Design review of a nanobody against an archaeal acyl carrier protein

The target was an acyl carrier protein from Archaea, with the sequence: MSIEEEVIKIVAEQFKIEESQINRNTKFVDDLKAKSIQIIEMCATMEDQFDIEIDMEEARKNKTVGEAIDYIEKLLKEK

The starting nanobody, numbered sequentially along its chain rather than by an antibody scheme, was: QVQLQESGGGLVQAGGSLRLSCAASGNIFGDNFMGWYRQAPGKEREFVAAILRGGELIYADSVKGRFTISRDNAKNTVYLQMNSLKPEDTAVYYCASKLGRYWGQGTQVTVSS

Folding the sequences together gives this model.
């Protein structure tokens, strides 16, 4: 499963929607109505799944799912 | 390694107030996430509040307007001011870092009606 597929699955599970409703342009706040606690929970899940450390202040700069995917891929390359 | 020590718990009447303290080691204090979680008997641990490195504050809906998180950098301490306490706030409160992955031993808060 690609990094993109894994991230989309985590997002879909958090917001209780189908993976098919999510693409790289999906906006956490505008489209998914994300609250801060949901972002914290997703970051914790991603830390566990990808075995990485996520800086919450940097992670919150990602406005779209695509930006979040790119951010996770960057952290994995730096690992 | 991680050193988190909670204090300030106790028994209080409904409508009362308590202030919890969390002393953190220098390496963990100033982490990108310092927060509070709580766990009532037979329930899952739940998020209460957090303060981010840049000062942003995050609260669970159930405590918003009643609880205030703050920090004192000189004392390496994070606080949780709890006002207008309710019996459903009864729980062990844990200071936490690393998005809730590290926490102390907890402090008991009991709110009587």

All structures and binding outcomes described here were computed, and none was measured.

The first design, L52E/R101S, was set against the starting nanobody as the reference, and its predicted binding was far inferior. In CDR2, binder L52 had rested against target M56 and E57, while in CDR3, binder R101 had formed salt bridges with target E47 and D48. The variant could not be placed reliably on the target. Adding an acid beside target E57 and removing a favorable positive charge could both have hurt.

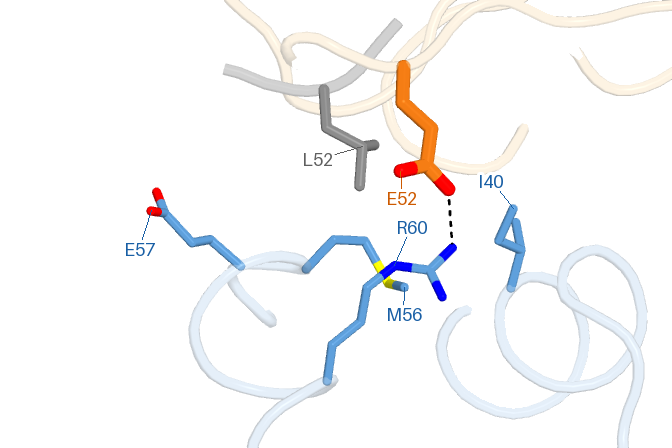
Binder edit L52E is shown with target I40, M56, E57 and R60, with the old side chain gray, the new one orange and the target residues blue. Throughout, dashed lines are the polar contacts of just the one model drawn; the description keeps to bonds found in a majority of the models.

Against the reference, N32Y/G100L likely won on predicted binding. Binder G100 in CDR3 had made no lasting contact, whereas leucine reached target A44, plausibly covering a small nonpolar patch of helix. In CDR1, binder N32 had grazed target I54, D55 and M56, and the tyrosine found no consistent partner in this model. Elsewhere, binder framework residue Y37 gained a hydrogen bond to target E41, while binder L52, G54 and R101 lost their respective contacts with target M56, E57 and D48. Neither edit could be credited alone, and both were carried into the new reference.

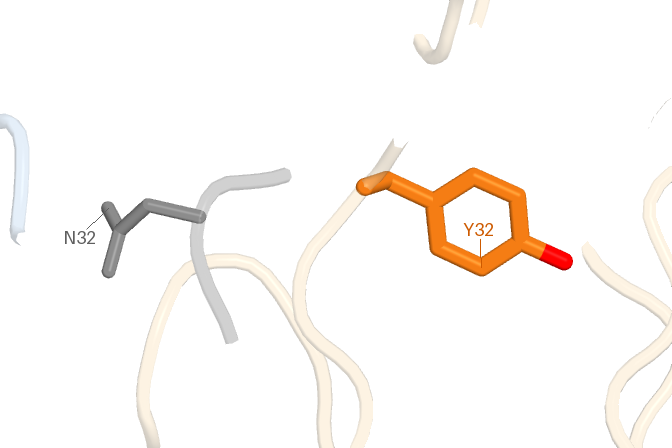
Binder edit N32Y is shown, with no target residue near enough to draw.

Calculations indicated that G54R/R101I strongly disfavored complex formation relative to the reference. Binder G54 in CDR2 had no stable partner, but binder R101 had paired with target E47 and hydrogen bonded to the backbone of target I52. Isoleucine could supply neither interaction, which may explain part of the loss, although no dependable model of the complex emerged.

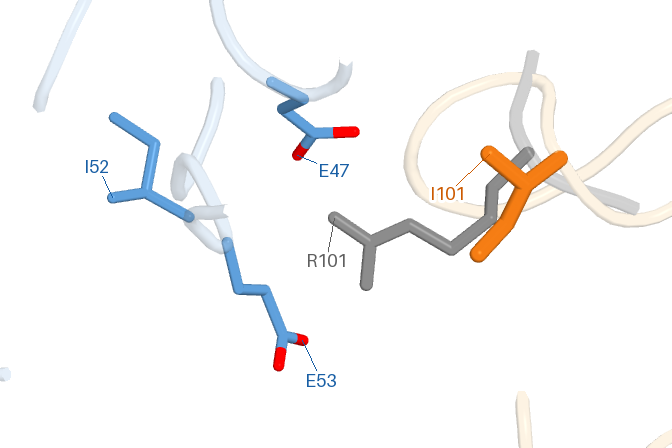
Binder edit R101I is shown with target E47, I52 and E53.

Given G54R alone, the design was expected to fall short of the reference in binding. Where glycine had made no regular contact, arginine lay against target E53, and binder K98 lost its salt bridge to that residue. The arginine may therefore have disturbed an existing charge pair without replacing it. The setback was smaller than with G54R/R101I, suggesting that R101I had carried a cost of its own.

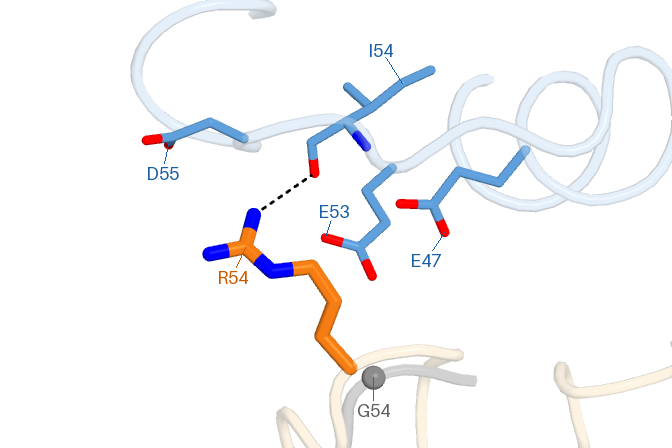
Binder edit G54R is shown with target E47, E53, I54 and D55.

The L52F/E56R design was predicted to perform far worse against the target than the reference. Within CDR2, binder L52 had only brushed target I40 and R60, while binder E56 had formed a salt bridge with that arginine. The variant had no convincing bound arrangement. Reversing the charge probably turned attraction into repulsion, and the larger ring may have added to the difficulty.

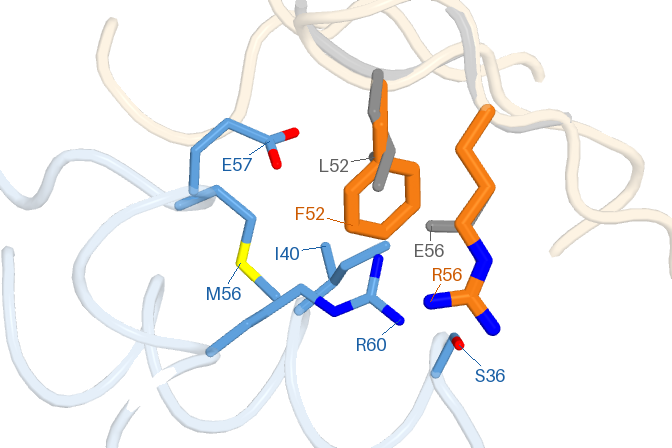
Binder edits L52F/E56R are shown with target S36, I40, M56, E57 and R60.

When E56R/L100A was set against the reference, its computed binding was far inferior. Binder E56 had been the partner of target R60, and binder L100 had covered target A44. Again the binding geometry was too uncertain to read new contacts. The charge reversal shared with the preceding design was a reasonable suspect, but shortening leucine to alanine also removed nonpolar surface.

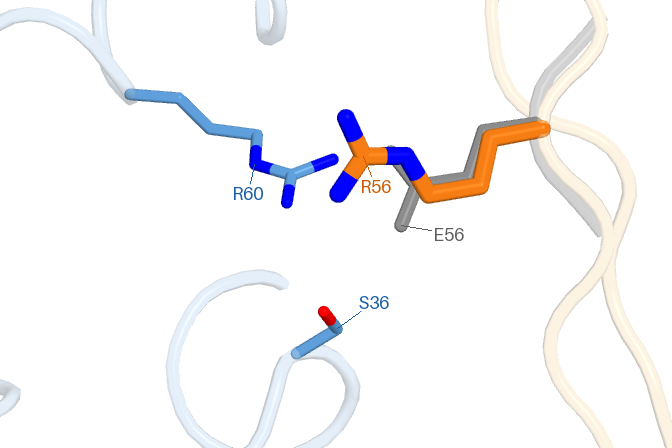
Binder edit E56R is shown with target S36 and R60.

Against the reference, L99F/R101Y likely lost on predicted binding. Binder L99 in CDR3 had nestled among target C43, A44, E47 and M56, but phenylalanine only skimmed E47. Tyrosine at binder position 101 gave up the links to target E47 and the I52 backbone for a faint contact with D48. The nanobody shifted, separating binder K98 from target E53 and binder L100 from target A44. Together, the aromatic side chains appeared to unseat the loop.

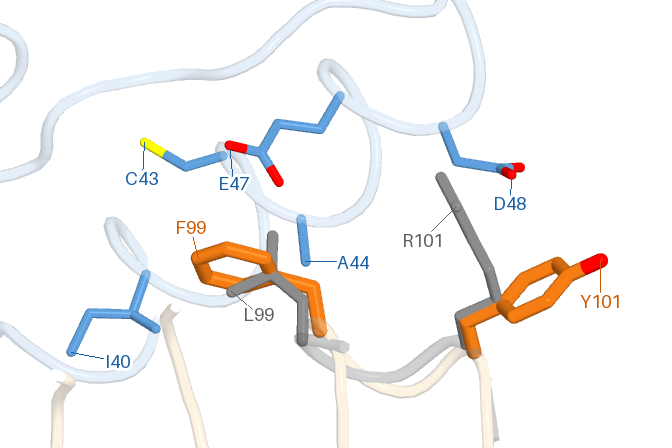
Binder edits L99F/R101Y are shown with target I40, C43, A44, E47 and D48.

Calculations indicated that G55D favored complex formation compared with the reference. Neither glycine nor aspartate at this binder CDR2 position engaged the target consistently, so direct contacts did not explain the gain. Replacing a flexible glycine might have steadied the loop. G55D joined N32Y/G100L in the reference.

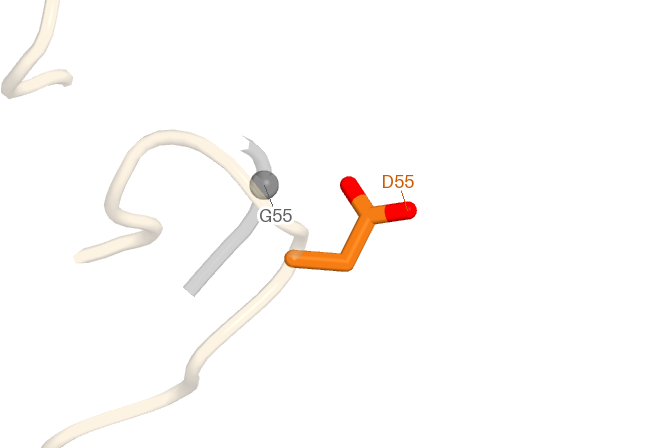
Binder edit G55D is shown, with no target residue close enough to include.

Given L52E/L100F, the design was expected to fall far short of the reference in binding. In the updated reference, binder L52 leaned on target I40, and binder L100 lay across target E41 and A44. No trustworthy placement was found for the variant. A charged glutamate would be a poor neighbor for isoleucine, and a rigid ring might fit the helix less readily than leucine, but their effects could not be separated.

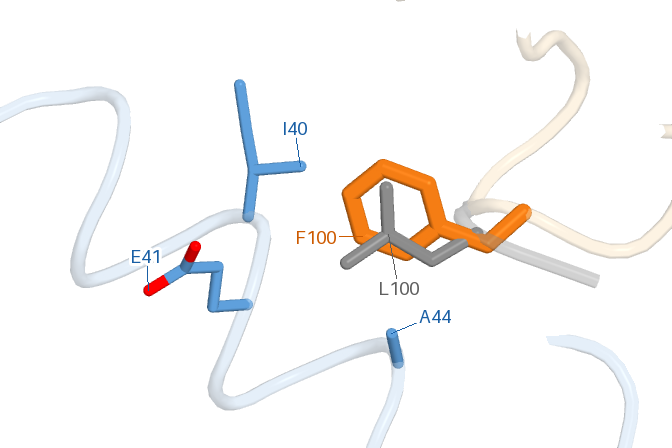
Binder edit L100F is shown with target I40, E41 and A44.

With L52F alone, the nanobody was predicted to perform worse than the reference. Phenylalanine kept the leucine's contact with target I40 and also reached target M56. However, binder Y32, which in the current reference lay against target I40 and R60 and hydrogen bonded to the latter, lost those interactions. The ring seemed to gain its extra contact by crowding out a useful neighbor.

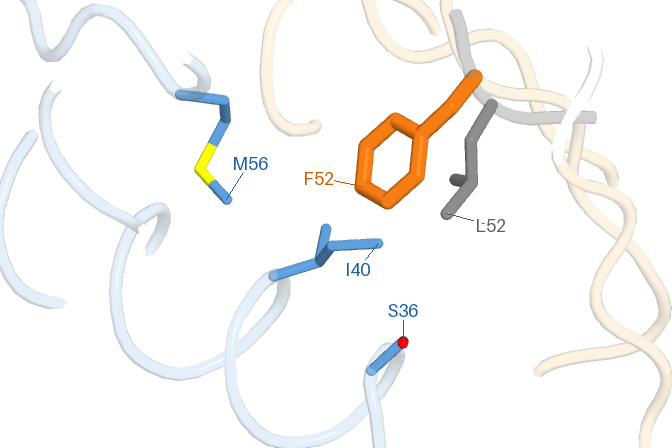
Binder edit L52F is shown with target S36, I40 and M56.

The R53N/K98G design was compared with the reference, and its modelled binding was superior. Binder R53 in CDR2 had rested against target E57, and the shorter asparagine made a hydrogen bond to it. In CDR3, glycine at binder position 98 surrendered the lysine's salt bridge with target E53 and only grazed target E47. A better placed polar group or a more accommodating loop might have outweighed that loss, though neither edit was tested alone. Both became part of the reference.

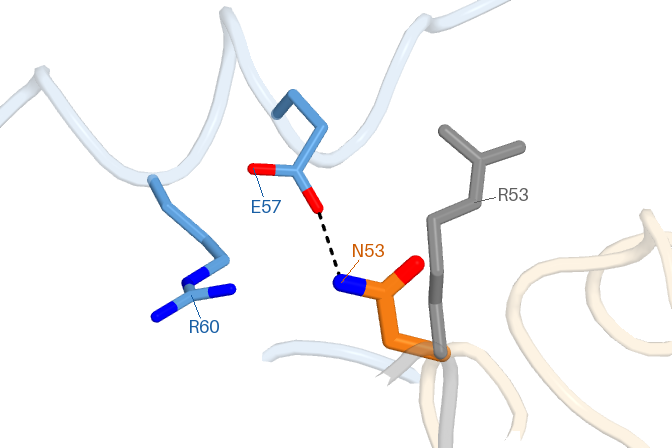
Binder edit R53N is shown with target E57 and R60.

Against this reference, the reversion Y32N likely lost on computed binding. Binder Y32 had spanned target I40, M56 and R60 and hydrogen bonded to R60, whereas asparagine retained only M56. Binder E56 regained its salt bridge with target R60, and binder R101 its bond to the target I52 backbone, but binder framework residue D61 lost its salt bridge with target K35. This single edit supported keeping tyrosine, probably because it combined a broad ring with a polar tip.

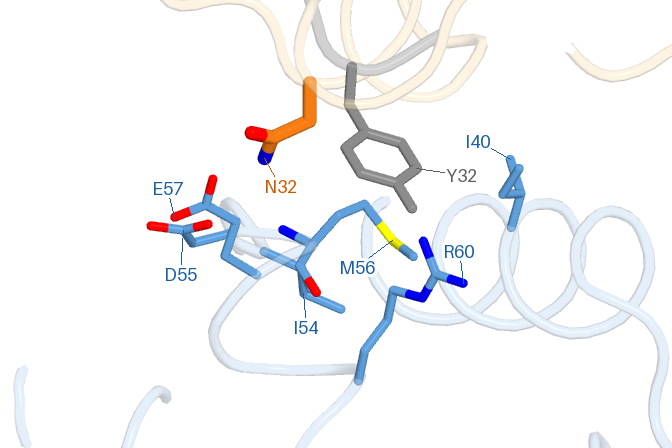
Binder edit Y32N is shown with target I40, I54, D55, M56, E57 and R60.

Calculations indicated that Y32K/E56Q strongly disfavored complex formation relative to the reference. Lysine at binder position 32 exchanged the tyrosine's hold on target I40, M56 and R60 for a glancing contact with target D55. Binder E56 had only brushed target S36, and glutamine lightly touched S36 and R60. The bridge from binder D61 to target K35 also disappeared. Besides removing the ring, the edits made the binder more positive near target R60, which may have deepened the loss.

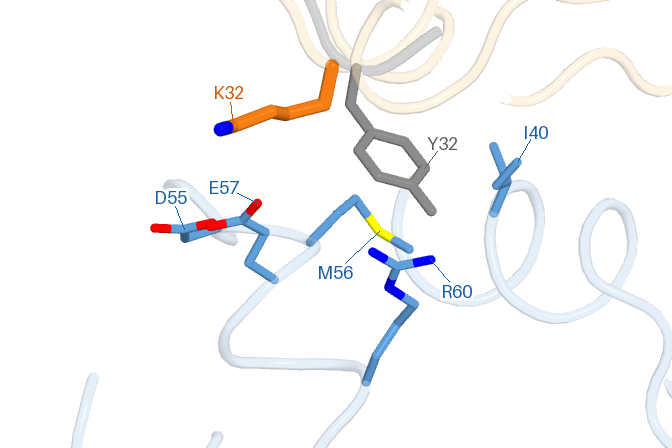
Binder edit Y32K is shown with target I40, D55, M56, E57 and R60.

Given F29D, the design was expected to roughly equal the reference in binding. Neither side chain at this binder CDR1 position made a persistent contact with the target, which probably explained why so large a chemical change mattered so little. The edit was not carried forward.

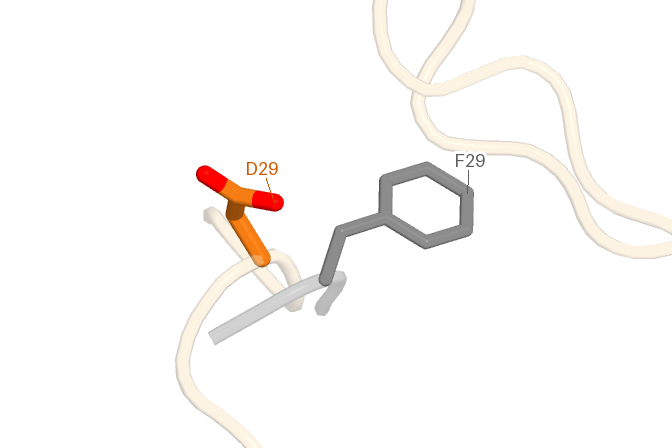
Binder edit F29D is shown, with no target residue within drawing range.

The L99V design was predicted to perform worse against the target than the reference. Binder L99 had contacted target A44, E47 and M56. Valine kept these and added target C43, while binder L100 gained target I40, so the contacts alone did not account for the decline. The shorter, beta-branched valine may have filled the space less snugly.

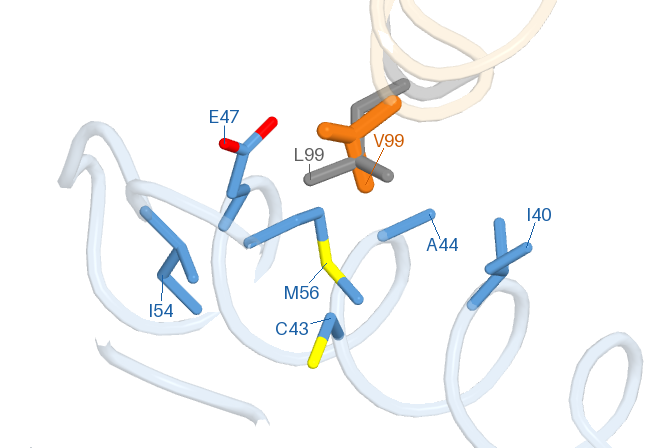
Binder edit L99V is shown with target I40, C43, A44, E47, I54 and M56.

When I58S/L99F was set against the reference, its predicted binding was far inferior. Binder I58 in CDR2 had made nonpolar contact with target I37, which serine scarcely reached. Phenylalanine at binder position 99 kept target M56 but lost A44 and E47. Binder F33 picked up target I37 and binder R101 bonded to the target I54 backbone, while binder D61 parted from target K35. The new interactions apparently could not offset poorer packing in both loops.

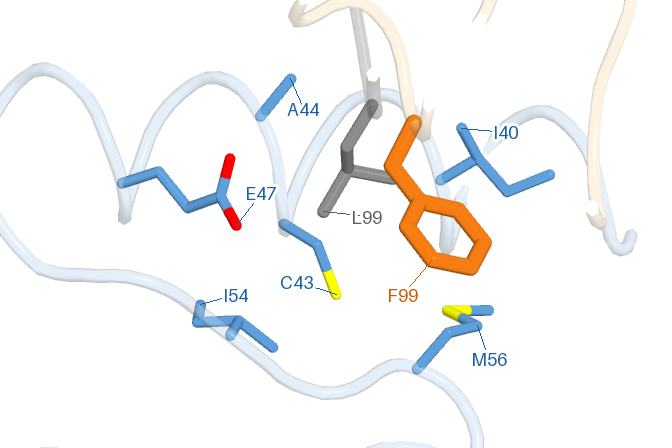
Binder edit L99F is shown with target I40, C43, A44, E47, I54 and M56.

The best design overall carried N32Y/R53N/G55D/K98G/G100L. Its interface was modelled with confidence, and it was predicted to bind far better than the starting nanobody.

Its sequence was: QVQLQESGGGLVQAGGSLRLSCAASGNIFGDYFMGWYRQAPGKEREFVAAILNGDELIYADSVKGRFTISRDNAKNTVYLQMNSLKPEDTAVYYCASGLLRYWGQGTQVTVSS

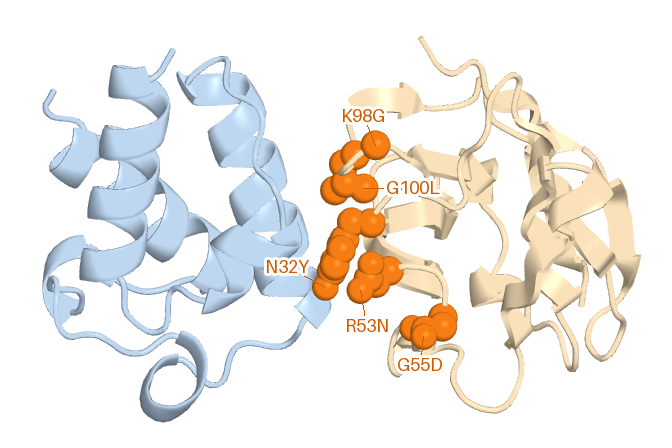
The whole final complex is shown with the target pale blue, the binder pale orange and the side chains that differ from the start as orange spheres.

The predictions favored a binder that covered the nonpolar helical surface formed by target I37, I40, A44 and M56. Binder F47 and I58 met target I37, binder F33 and L52 met target I40, and binder L99 and L100 lay over target A44. Fit seemed to matter more than bulk, since leucine was preferred to phenylalanine at binder position 52 and to valine at 99. A ring was favored at binder position 32, where tyrosine linked the nonpolar patch to target R60.

Around that core, the favored design paired binder Y37 with target E41 and binder N53 with target E57 through hydrogen bonds, and binder D61 with target K35 and binder R101 with target E47 through salt bridges. On the binder, aspartate at 55 helped without direct contact, glycine at 98 was favored together with N53, and position 29 tolerated an acid. The predictions argued against arginine at binder position 54. They also went against every design that removed binder R101, replaced E56, or contained L52E or L99F, although those changes were only tested alongside a second edit.